The starting design is a 94-residue minibinder aimed at the YbjN domain-containing protein from Sanguibacter. The structures and outcomes described here are all computed, none is measured, and real binding may differ.

Target sequence: MGFFNKPETAPALAASGDNAPLTRARIESFLTEQGWNFGIDPDGDVGGQWDDNVFYFFLMGESQEVLQVRGRWKHSFPVAREAEFALLLNEYNRDLIWPKLYVRAEDDEIGVYAEVSTDLEHGVSDAQLGQLISCGLFTGLRSFERLAERLGIPEE

Starting design: MSNELIRLLSPEERAELAEKLLKAGIPEKEVKNLILALISVDAFLKPGADSISEDELREGVEFFFKKVLGNLNEESEKYIEKAIEISKKIAERN

The binder lays its second and third helices against target helices and a tryptophan-bearing stretch of loop and strand. From helix 2, Leu36 and Ile39 meet the target's Gln131, and Leu36 also reaches Phe30. Ser40, Val41 and Phe44 gather around target Phe138, with Phe44 extending to Arg142 and Arg146. From helix 3, Phe63 and Phe64 cover the other side of Phe138, Val68 and Leu69 rest on target Trp36, and Lys67 forms a salt bridge with target Asp51. Glu56 forms another with Arg146.

## Design 1: I39Y, S40R, A43L, V68L

Three changes fall on helix 2 and one on helix 3. In the starting design, Ile39 lies on target Gln131, Ser40 on Cys135 and Phe138, and Ala43 on Trp98 and Cys135. Val68 packs against Trp36, Leu137 and Phe138, while its backbone hydrogen-bonds to Trp50.

The modelled interaction gets much weaker, and the starting design remains the working design. No trustworthy placement emerges, so new contacts cannot be read. Every replacement is larger than the residue it removes, so crowding is a plausible cause, though the changes cannot be separated.

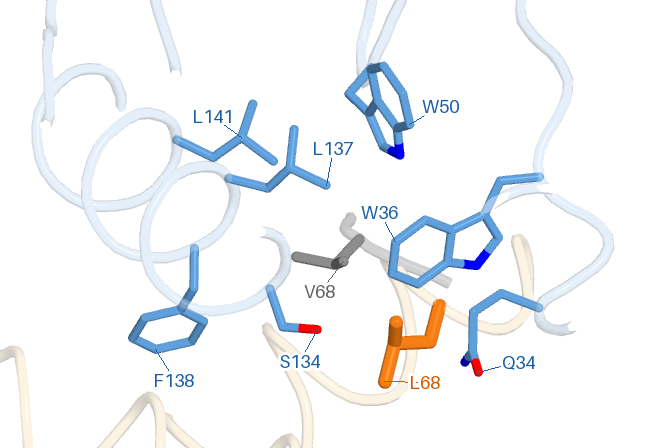
Close-up of V68L laid onto the starting design's pose, with the old side chain gray, the new one orange and target residues Gln34, Trp36, Trp50, Ser134, Leu137, Phe138 and Leu141 blue. These views use one predicted model apiece and draw its polar contacts as dashes; only those that persist from model to model count as bonds in the text.

## Design 2: V41I, E56W, G60M, K67F

Val41 packs on target Phe138, and Glu56 pairs with Arg146. Gly60 only grazes Phe138 and Arg142. Lys67 lies along Asp51 and forms a salt bridge with it. All four positions become hydrophobic or stay so.

The predicted effect is strongly negative, and the working design is unchanged. The binder settles in a different pose: Trp56 packs on target Pro42 and Asp43 and hydrogen-bonds to Asp43, Met60 meets Asp41 and Pro42, and Phe67 lies on Phe38 and Gly39. Ile41 has no steady contact. Losing the charges of Glu56 and Lys67 may loosen the original placement.

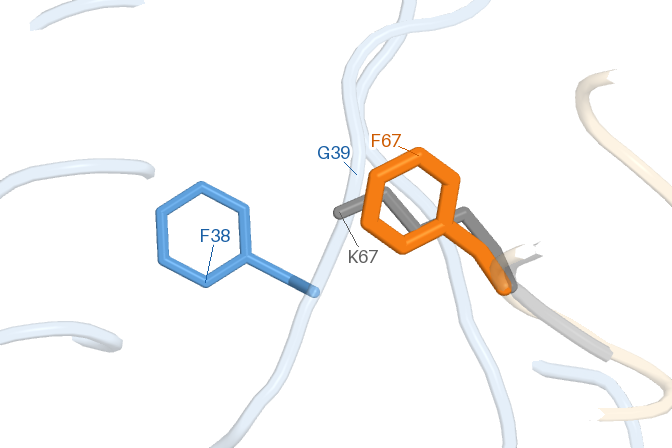
Close-up of K67F, with the old binder laid onto the new pose and target residues Phe38 and Gly39 drawn.

## Design 3: E59M

This single change replaces an acidic residue on helix 3 with a hydrophobic one. Glu59 makes only slight contact with target Arg142.

The modelled interaction gets weaker, so Glu59 stays. Met59 has no steady contact with the target. The likely loss is a negative charge near a positive arginine.

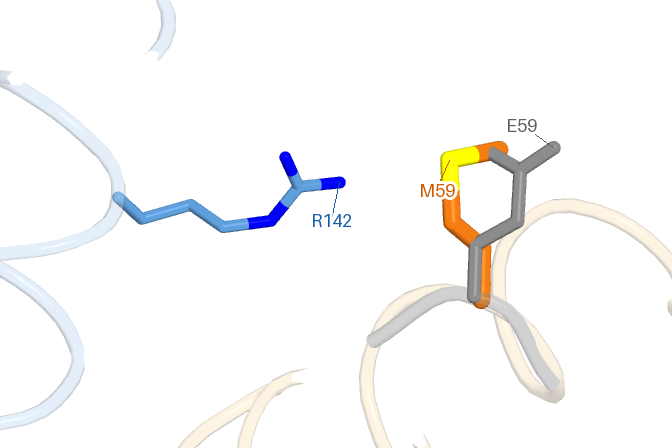
Close-up of E59M beside target residue Arg142.

## Design 4: K29G, I39A, K67Q, L69Y

Lys29, on helix 2, brushes target Glu33 and Gln34, and Ile39 packs on Gln131. On helix 3, Lys67 holds its salt bridge with Asp51 and Leu69 covers Trp36.

The predicted effect is strongly negative, and none of the changes is kept. Gly29 touches nothing steadily, and Ala39 makes only slight contact with Gln131. Gln67 still lies on Asp51 but has no charge to pair with it; Tyr69 still covers Trp36. Nearby, Val68 loses its packing on Phe138, and its backbone hydrogen bond moves from Trp50 to Trp36. Smaller side chains and a missing charge may both contribute.

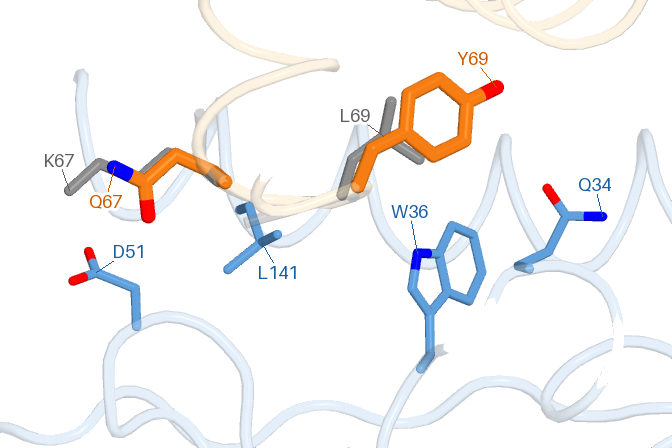
Close-up of K67Q and L69Y with target residues Gln34, Trp36, Asp51 and Leu141.

## Design 5: L36Y, F44R, E56W, F63Q

Leu36 packs on target Phe30 and Gln131. Phe44 spreads over Leu96, Phe138, Thr139, Arg142, Ser143 and Arg146, and Phe63 covers Phe138, Leu141, Arg142 and Glu145. Glu56 pairs with Arg146.

The modelled interaction gets much weaker, leaving the working design as before. The model offers no dependable pose from which to read contacts. One likely problem is charge: Arg44 would bring a positive group towards target Arg142 and Arg146, while E56W removes a negative one.

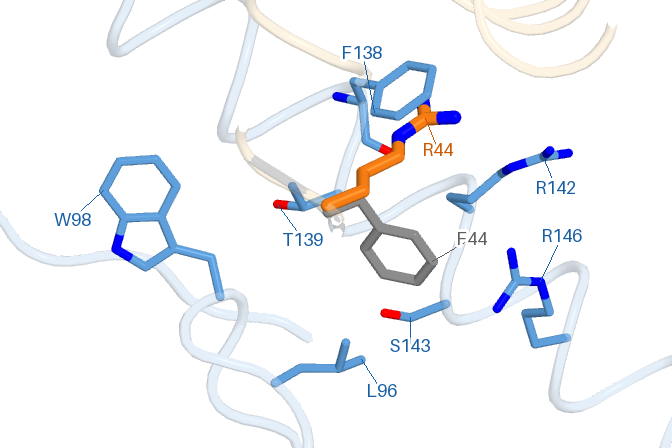
Close-up of F44R laid onto the working design's pose, with target residues Leu96, Trp98, Phe138, Thr139, Arg142, Ser143 and Arg146.

## Design 6: E59R

Glu59 changes again, this time alone and to a residue of opposite charge. The glutamate sits lightly against target Arg142.

The predicted effect is negative, and glutamate is retained. Arg59 touches Arg142 just as lightly, so contact alone does not explain the drop. Like charges facing each other probably do, which agrees with the result for E59M.

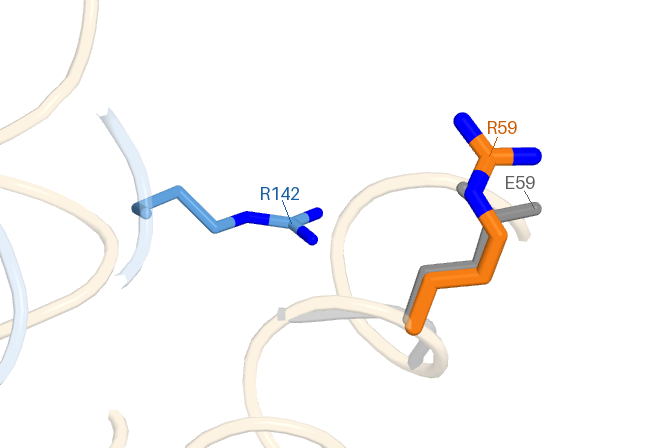
Close-up of E59R beside target residue Arg142.

## Design 7: L36M, E56V, E59Q, F64D

Leu36 rests on target Phe30 and Gln131, and Glu56 pairs with Arg146. Glu59 lies near Arg142, while Phe64 packs on Ser134 and Phe138.

The modelled interaction gets much weaker, and the working design stands. The binder's position is too uncertain for any contact to be assigned. F64D would put a charged group where an aromatic ring met Phe138, while the changes at 56 and 59 remove negative charge near arginines; their shares cannot be told apart.

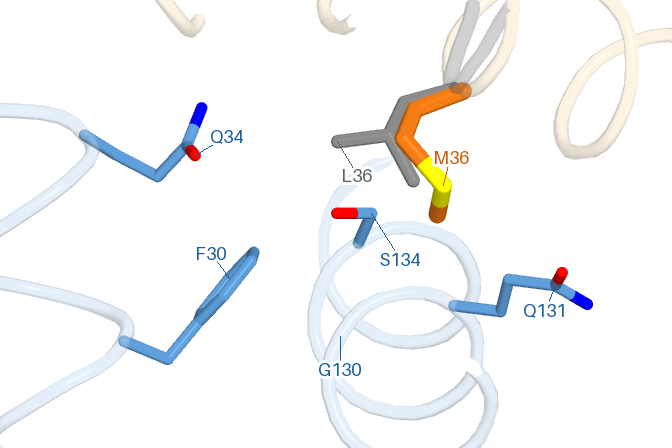
Close-up of L36M laid onto the working design's pose, with target residues Phe30, Gln34, Gly130, Gln131 and Ser134.

## Design 8: F44Y, F64H, K67P, L69Y

Phe44 covers the stretch from target Leu96 to Arg146, Phe64 packs on Ser134 and Phe138, Lys67 pairs with Asp51, and Leu69 lies on Trp36.

The predicted effect is strongly negative, and the changes are dropped. No reliable arrangement is found. K67P is a likely contributor, because proline disfavors the interior of a helix and cannot replace lysine's charge.

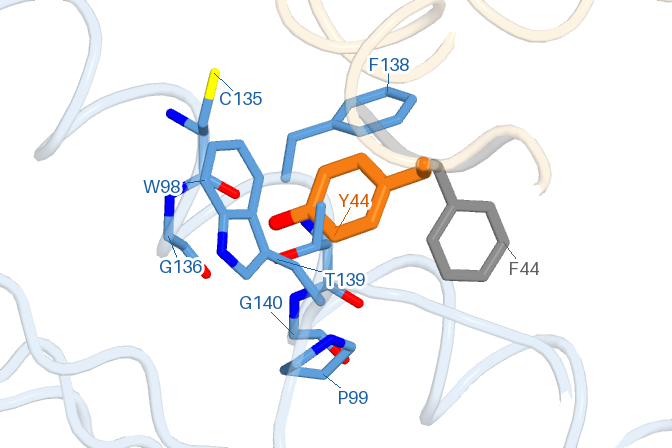
Close-up of F44Y laid onto the working design's pose, with target residues Trp98, Pro99, Cys135, Gly136, Phe138, Thr139 and Gly140.

## Design 9: K67M

Here Lys67 changes alone. It packs on target Asp51 and forms a salt bridge with it; methionine is also long, but uncharged.

The modelled interaction gets much weaker, so lysine stays. Confidence in the pose is lost, and Met67 has no contacts that can be trusted. With a single change, the effect belongs to this position, and the missing positive charge opposite Asp51 is the simplest explanation.

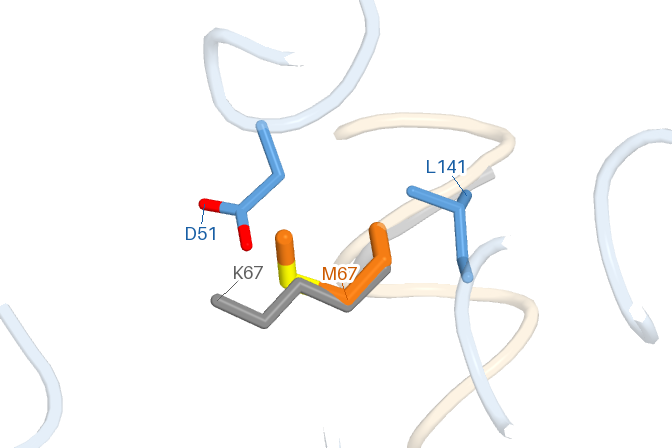
Close-up of K67M laid onto the working design's pose, with target residues Asp51 and Leu141.

## Design 10: I39V, S40T, F63Y, K67E

Ile39 packs on target Gln131, and Ser40 on Cys135 and Phe138. Phe63 covers Phe138, Leu141, Arg142 and Glu145, and Lys67 pairs with Asp51. The first three changes are modest in size; the last reverses a charge.

The predicted effect is strongly negative, and the working design carries on unaltered. Again, the model commits to no clear placement. K67E would set a negative side chain against Asp51, a probable source of repulsion, though the other changes may matter too.

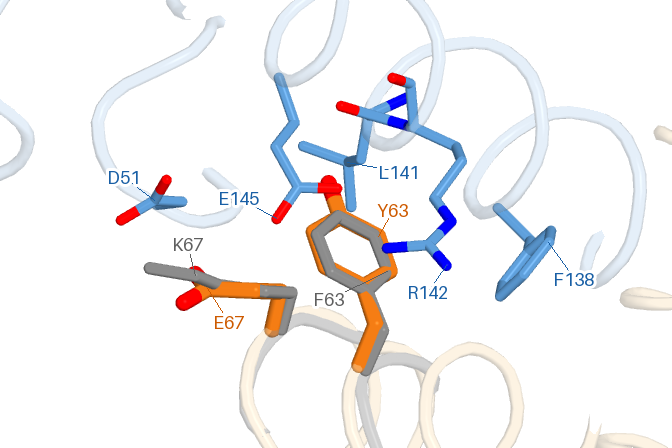
Close-up of F63Y and K67E laid onto the working design's pose, with target residues Asp51, Phe138, Leu141, Arg142 and Glu145.

## Design 11: F63L

Phe63 changes alone, from an aromatic ring to a smaller aliphatic side chain. The ring packs on target Phe138, Leu141, Arg142 and Glu145.

The modelled interaction gets weaker, and phenylalanine is kept. Leu63 still meets Phe138, Arg142 and Glu145 but no longer Leu141. Elsewhere, binder Lys66 gains a salt bridge with target Glu156. The smaller side chain probably fills this site less well.

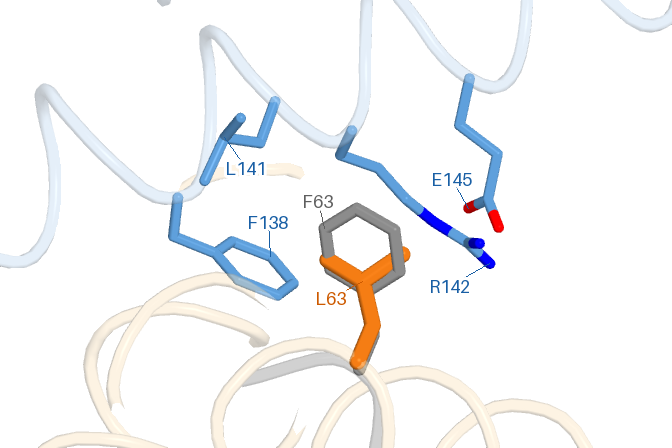
Close-up of F63L with target residues Phe138, Leu141, Arg142 and Glu145.

## Design 12: F63W

The same position now receives a larger aromatic residue. Phe63's contacts are again Phe138, Leu141, Arg142 and Glu145 on the target.

The predicted effect is strongly negative, and Phe63 remains. Yet Trp63 keeps all of those contacts and adds a hydrogen bond to Glu145, while binder Glu59 gains a salt bridge with Arg142. Ser40 loses its packing on Cys135, and Val68's backbone gains a hydrogen bond to Trp36. These contacts do not account for so large a drop; the extra bulk may be hard to accommodate.

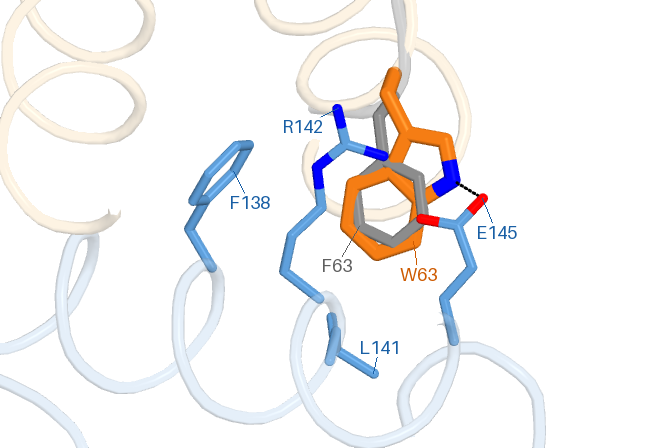
Close-up of F63W with target residues Phe138, Leu141, Arg142 and Glu145.

## Design 13: I39V, E59D, F63W, V68G

Tryptophan at 63 returns with three other changes. Ile39 packs on target Gln131, Glu59 lightly touches Arg142, and Phe63 covers Phe138 and its neighbors. Val68 lies on Trp36, Leu137 and Phe138, with its backbone bonded to Trp50.

The modelled interaction gets much weaker, and the working design is retained. The pose cannot be trusted in detail. V68G removes a hydrophobic side chain and F63W adds bulk, so poorer packing is likely, but no single change can be blamed.

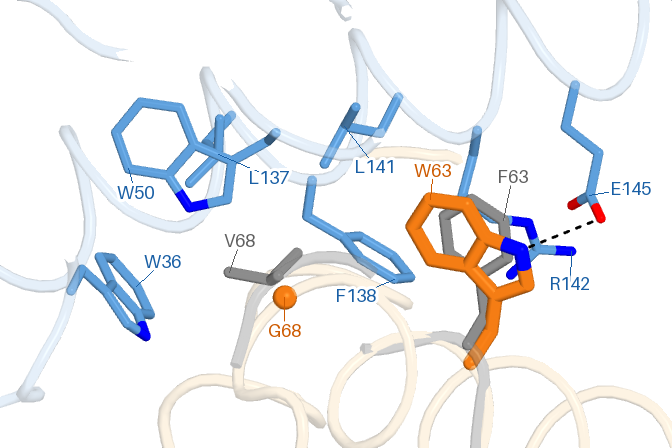
Close-up of F63W and V68G with target residues Trp36, Trp50, Leu137, Phe138, Leu141, Arg142 and Glu145.

## Design 14: K29S, F44M, V68R, L69F

Lys29 grazes target Glu33 and Gln34. Phe44 spans Leu96 to Arg146, Val68 packs on Trp36, Leu137 and Phe138, and Leu69 covers Trp36.

The predicted effect is strongly negative, and nothing is carried forward. The new side chains have no settled positions. V68R would place a charge in hydrophobic surroundings, a likely penalty within an unresolved group.

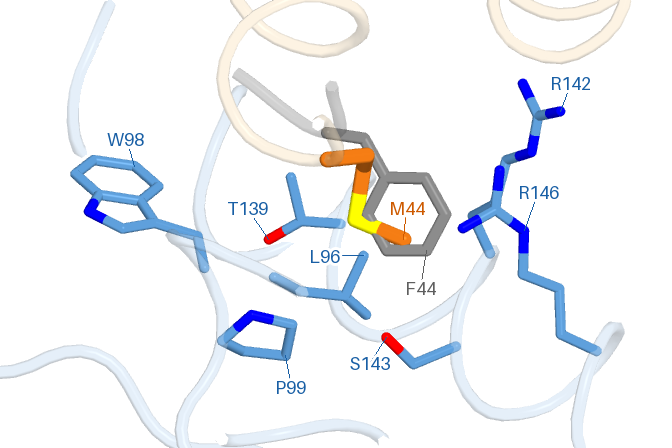
Close-up of F44M with target residues Leu96, Trp98, Pro99, Thr139, Arg142, Ser143 and Arg146.

## Design 15: D50K

Asp50 sits in the binder loop after helix 2 and has no steady contact with the target. The change reverses its charge.

The modelled interaction gets stronger, and D50K enters the working design. Lys50 also lacks a steady target contact, so the interface does not explain the gain.

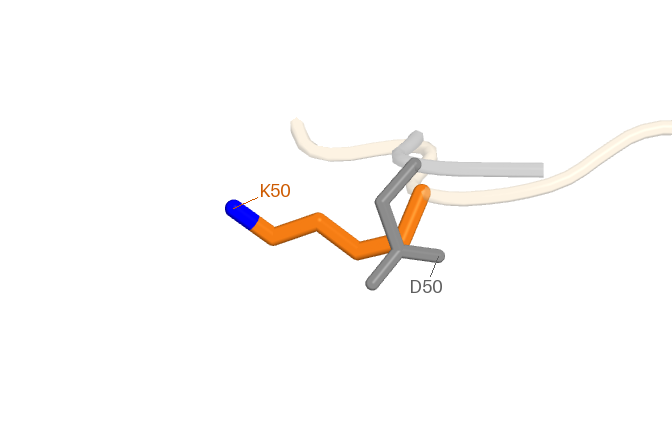
Close-up of D50K, where no target residue is close enough to be drawn.

## Design 16: I39Y, F44D, P47R, S51E

Starting from the design with Lys50, these changes run from helix 2 through the following loop. Ile39 packs on target Gln131, Phe44 covers Leu96 through Arg146, and Pro47 lies on Ile97. Ser51 makes no steady contact.

The predicted effect is positive, and all four changes join the working design. Tyr39 packs on Gln131 and Cys135. Asp44 forms salt bridges with Arg142 and Arg146, and its backbone hydrogen-bonds to Arg146. Arg47's side chain hydrogen-bonds to the backbones of Asn93, Arg94 and Leu96; its own backbone bonds with that of Asp95, and it still packs on Ile97. Glu51 touches nothing steadily.

Nearby, Lys29, Lys32 and Asn33 gain contacts with Gln34, while Ser40, Phe64 and Val68 each lose some packing. Asp44's charge suits the arginines, but the gain belongs to the group.

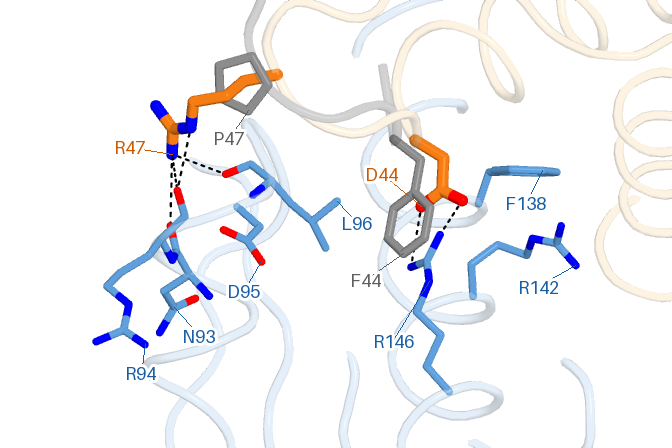
Close-up of F44D and P47R with target residues Asn93, Arg94, Asp95, Leu96, Phe138, Arg142 and Arg146.

## Design 17: N33T, Y39V, R47H, F63V

Asn33 hydrogen-bonds to target Gln34, including its backbone, and to Trp36. Tyr39 packs on Gln131 and Cys135, Arg47 holds the Asn93–Ile97 stretch, and Phe63 covers Phe138, Leu141, Arg142 and Glu145.

The modelled interaction gets much weaker, and the working design stays as it was. No dependable contacts replace the old ones. The new side chains are all smaller, so lost reach and packing are likely, without a clear culprit.

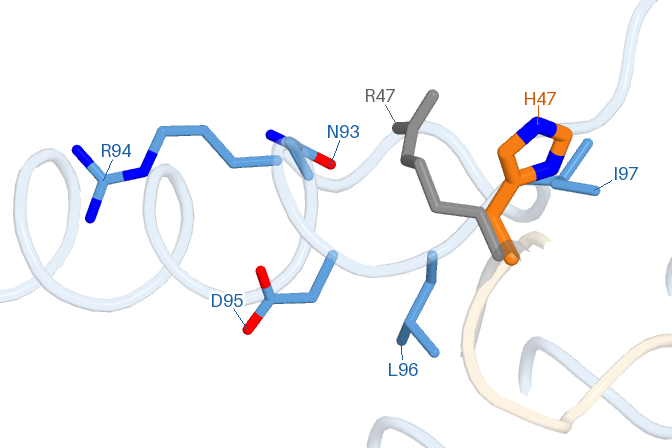
Close-up of R47H laid onto the working design's pose, with target residues Asn93, Arg94, Asp95, Leu96 and Ile97.

## Final design

The best design overall is Design 16, which combines D50K with I39Y, F44D, P47R and S51E. Its modelled interaction is much stronger than that of the starting design.

Final sequence: MSNELIRLLSPEERAELAEKLLKAGIPEKEVKNLILALYSVDADLKRGAKEISEDELREGVEFFFKKVLGNLNEESEKYIEKAIEISKKIAERN

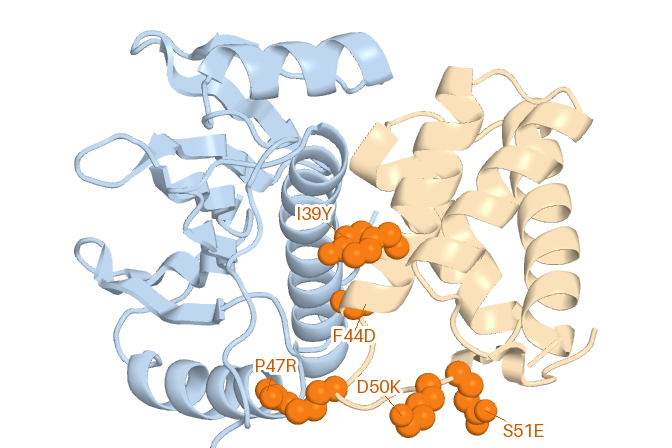
The whole final complex, with the target pale blue, the binder pale orange and the side chains that differ from the start shown as orange spheres.

## What this target wants from a binder

The predictions favor a hydrophobic core around target Trp36 and Phe138, framed by matched charges. Phe63 has the firmest support in that core: leucine and tryptophan each weaken the prediction when tried alone. Leu36, Val41, Phe64, Val68 and Leu69 complete the packing, but their replacements were tested only in groups, so keeping them is the cautious choice.

At position 67, the predictions favor lysine opposite Asp51; methionine alone is strongly unfavorable. At 59, they favor glutamate near Arg142, since both methionine and arginine alone do worse. In the final design this pair forms a salt bridge, although target Glu145 is also close.

Aspartate at 44, facing Arg142 and Arg146, and arginine at 47, along the Asn93–Ile97 stretch, look promising, but their gains came in company. Tyrosine at 39 appears in both a failed group and the successful one, so its value depends on context or remains hidden. Lysine at 50 helps by itself for reasons the contacts do not show.

What to avoid is the loss or reversal of charge at 59 and 67, and a change of size at 63. Added contacts are no guarantee either: tryptophan at 63 gains a hydrogen bond and still fares much worse in the prediction.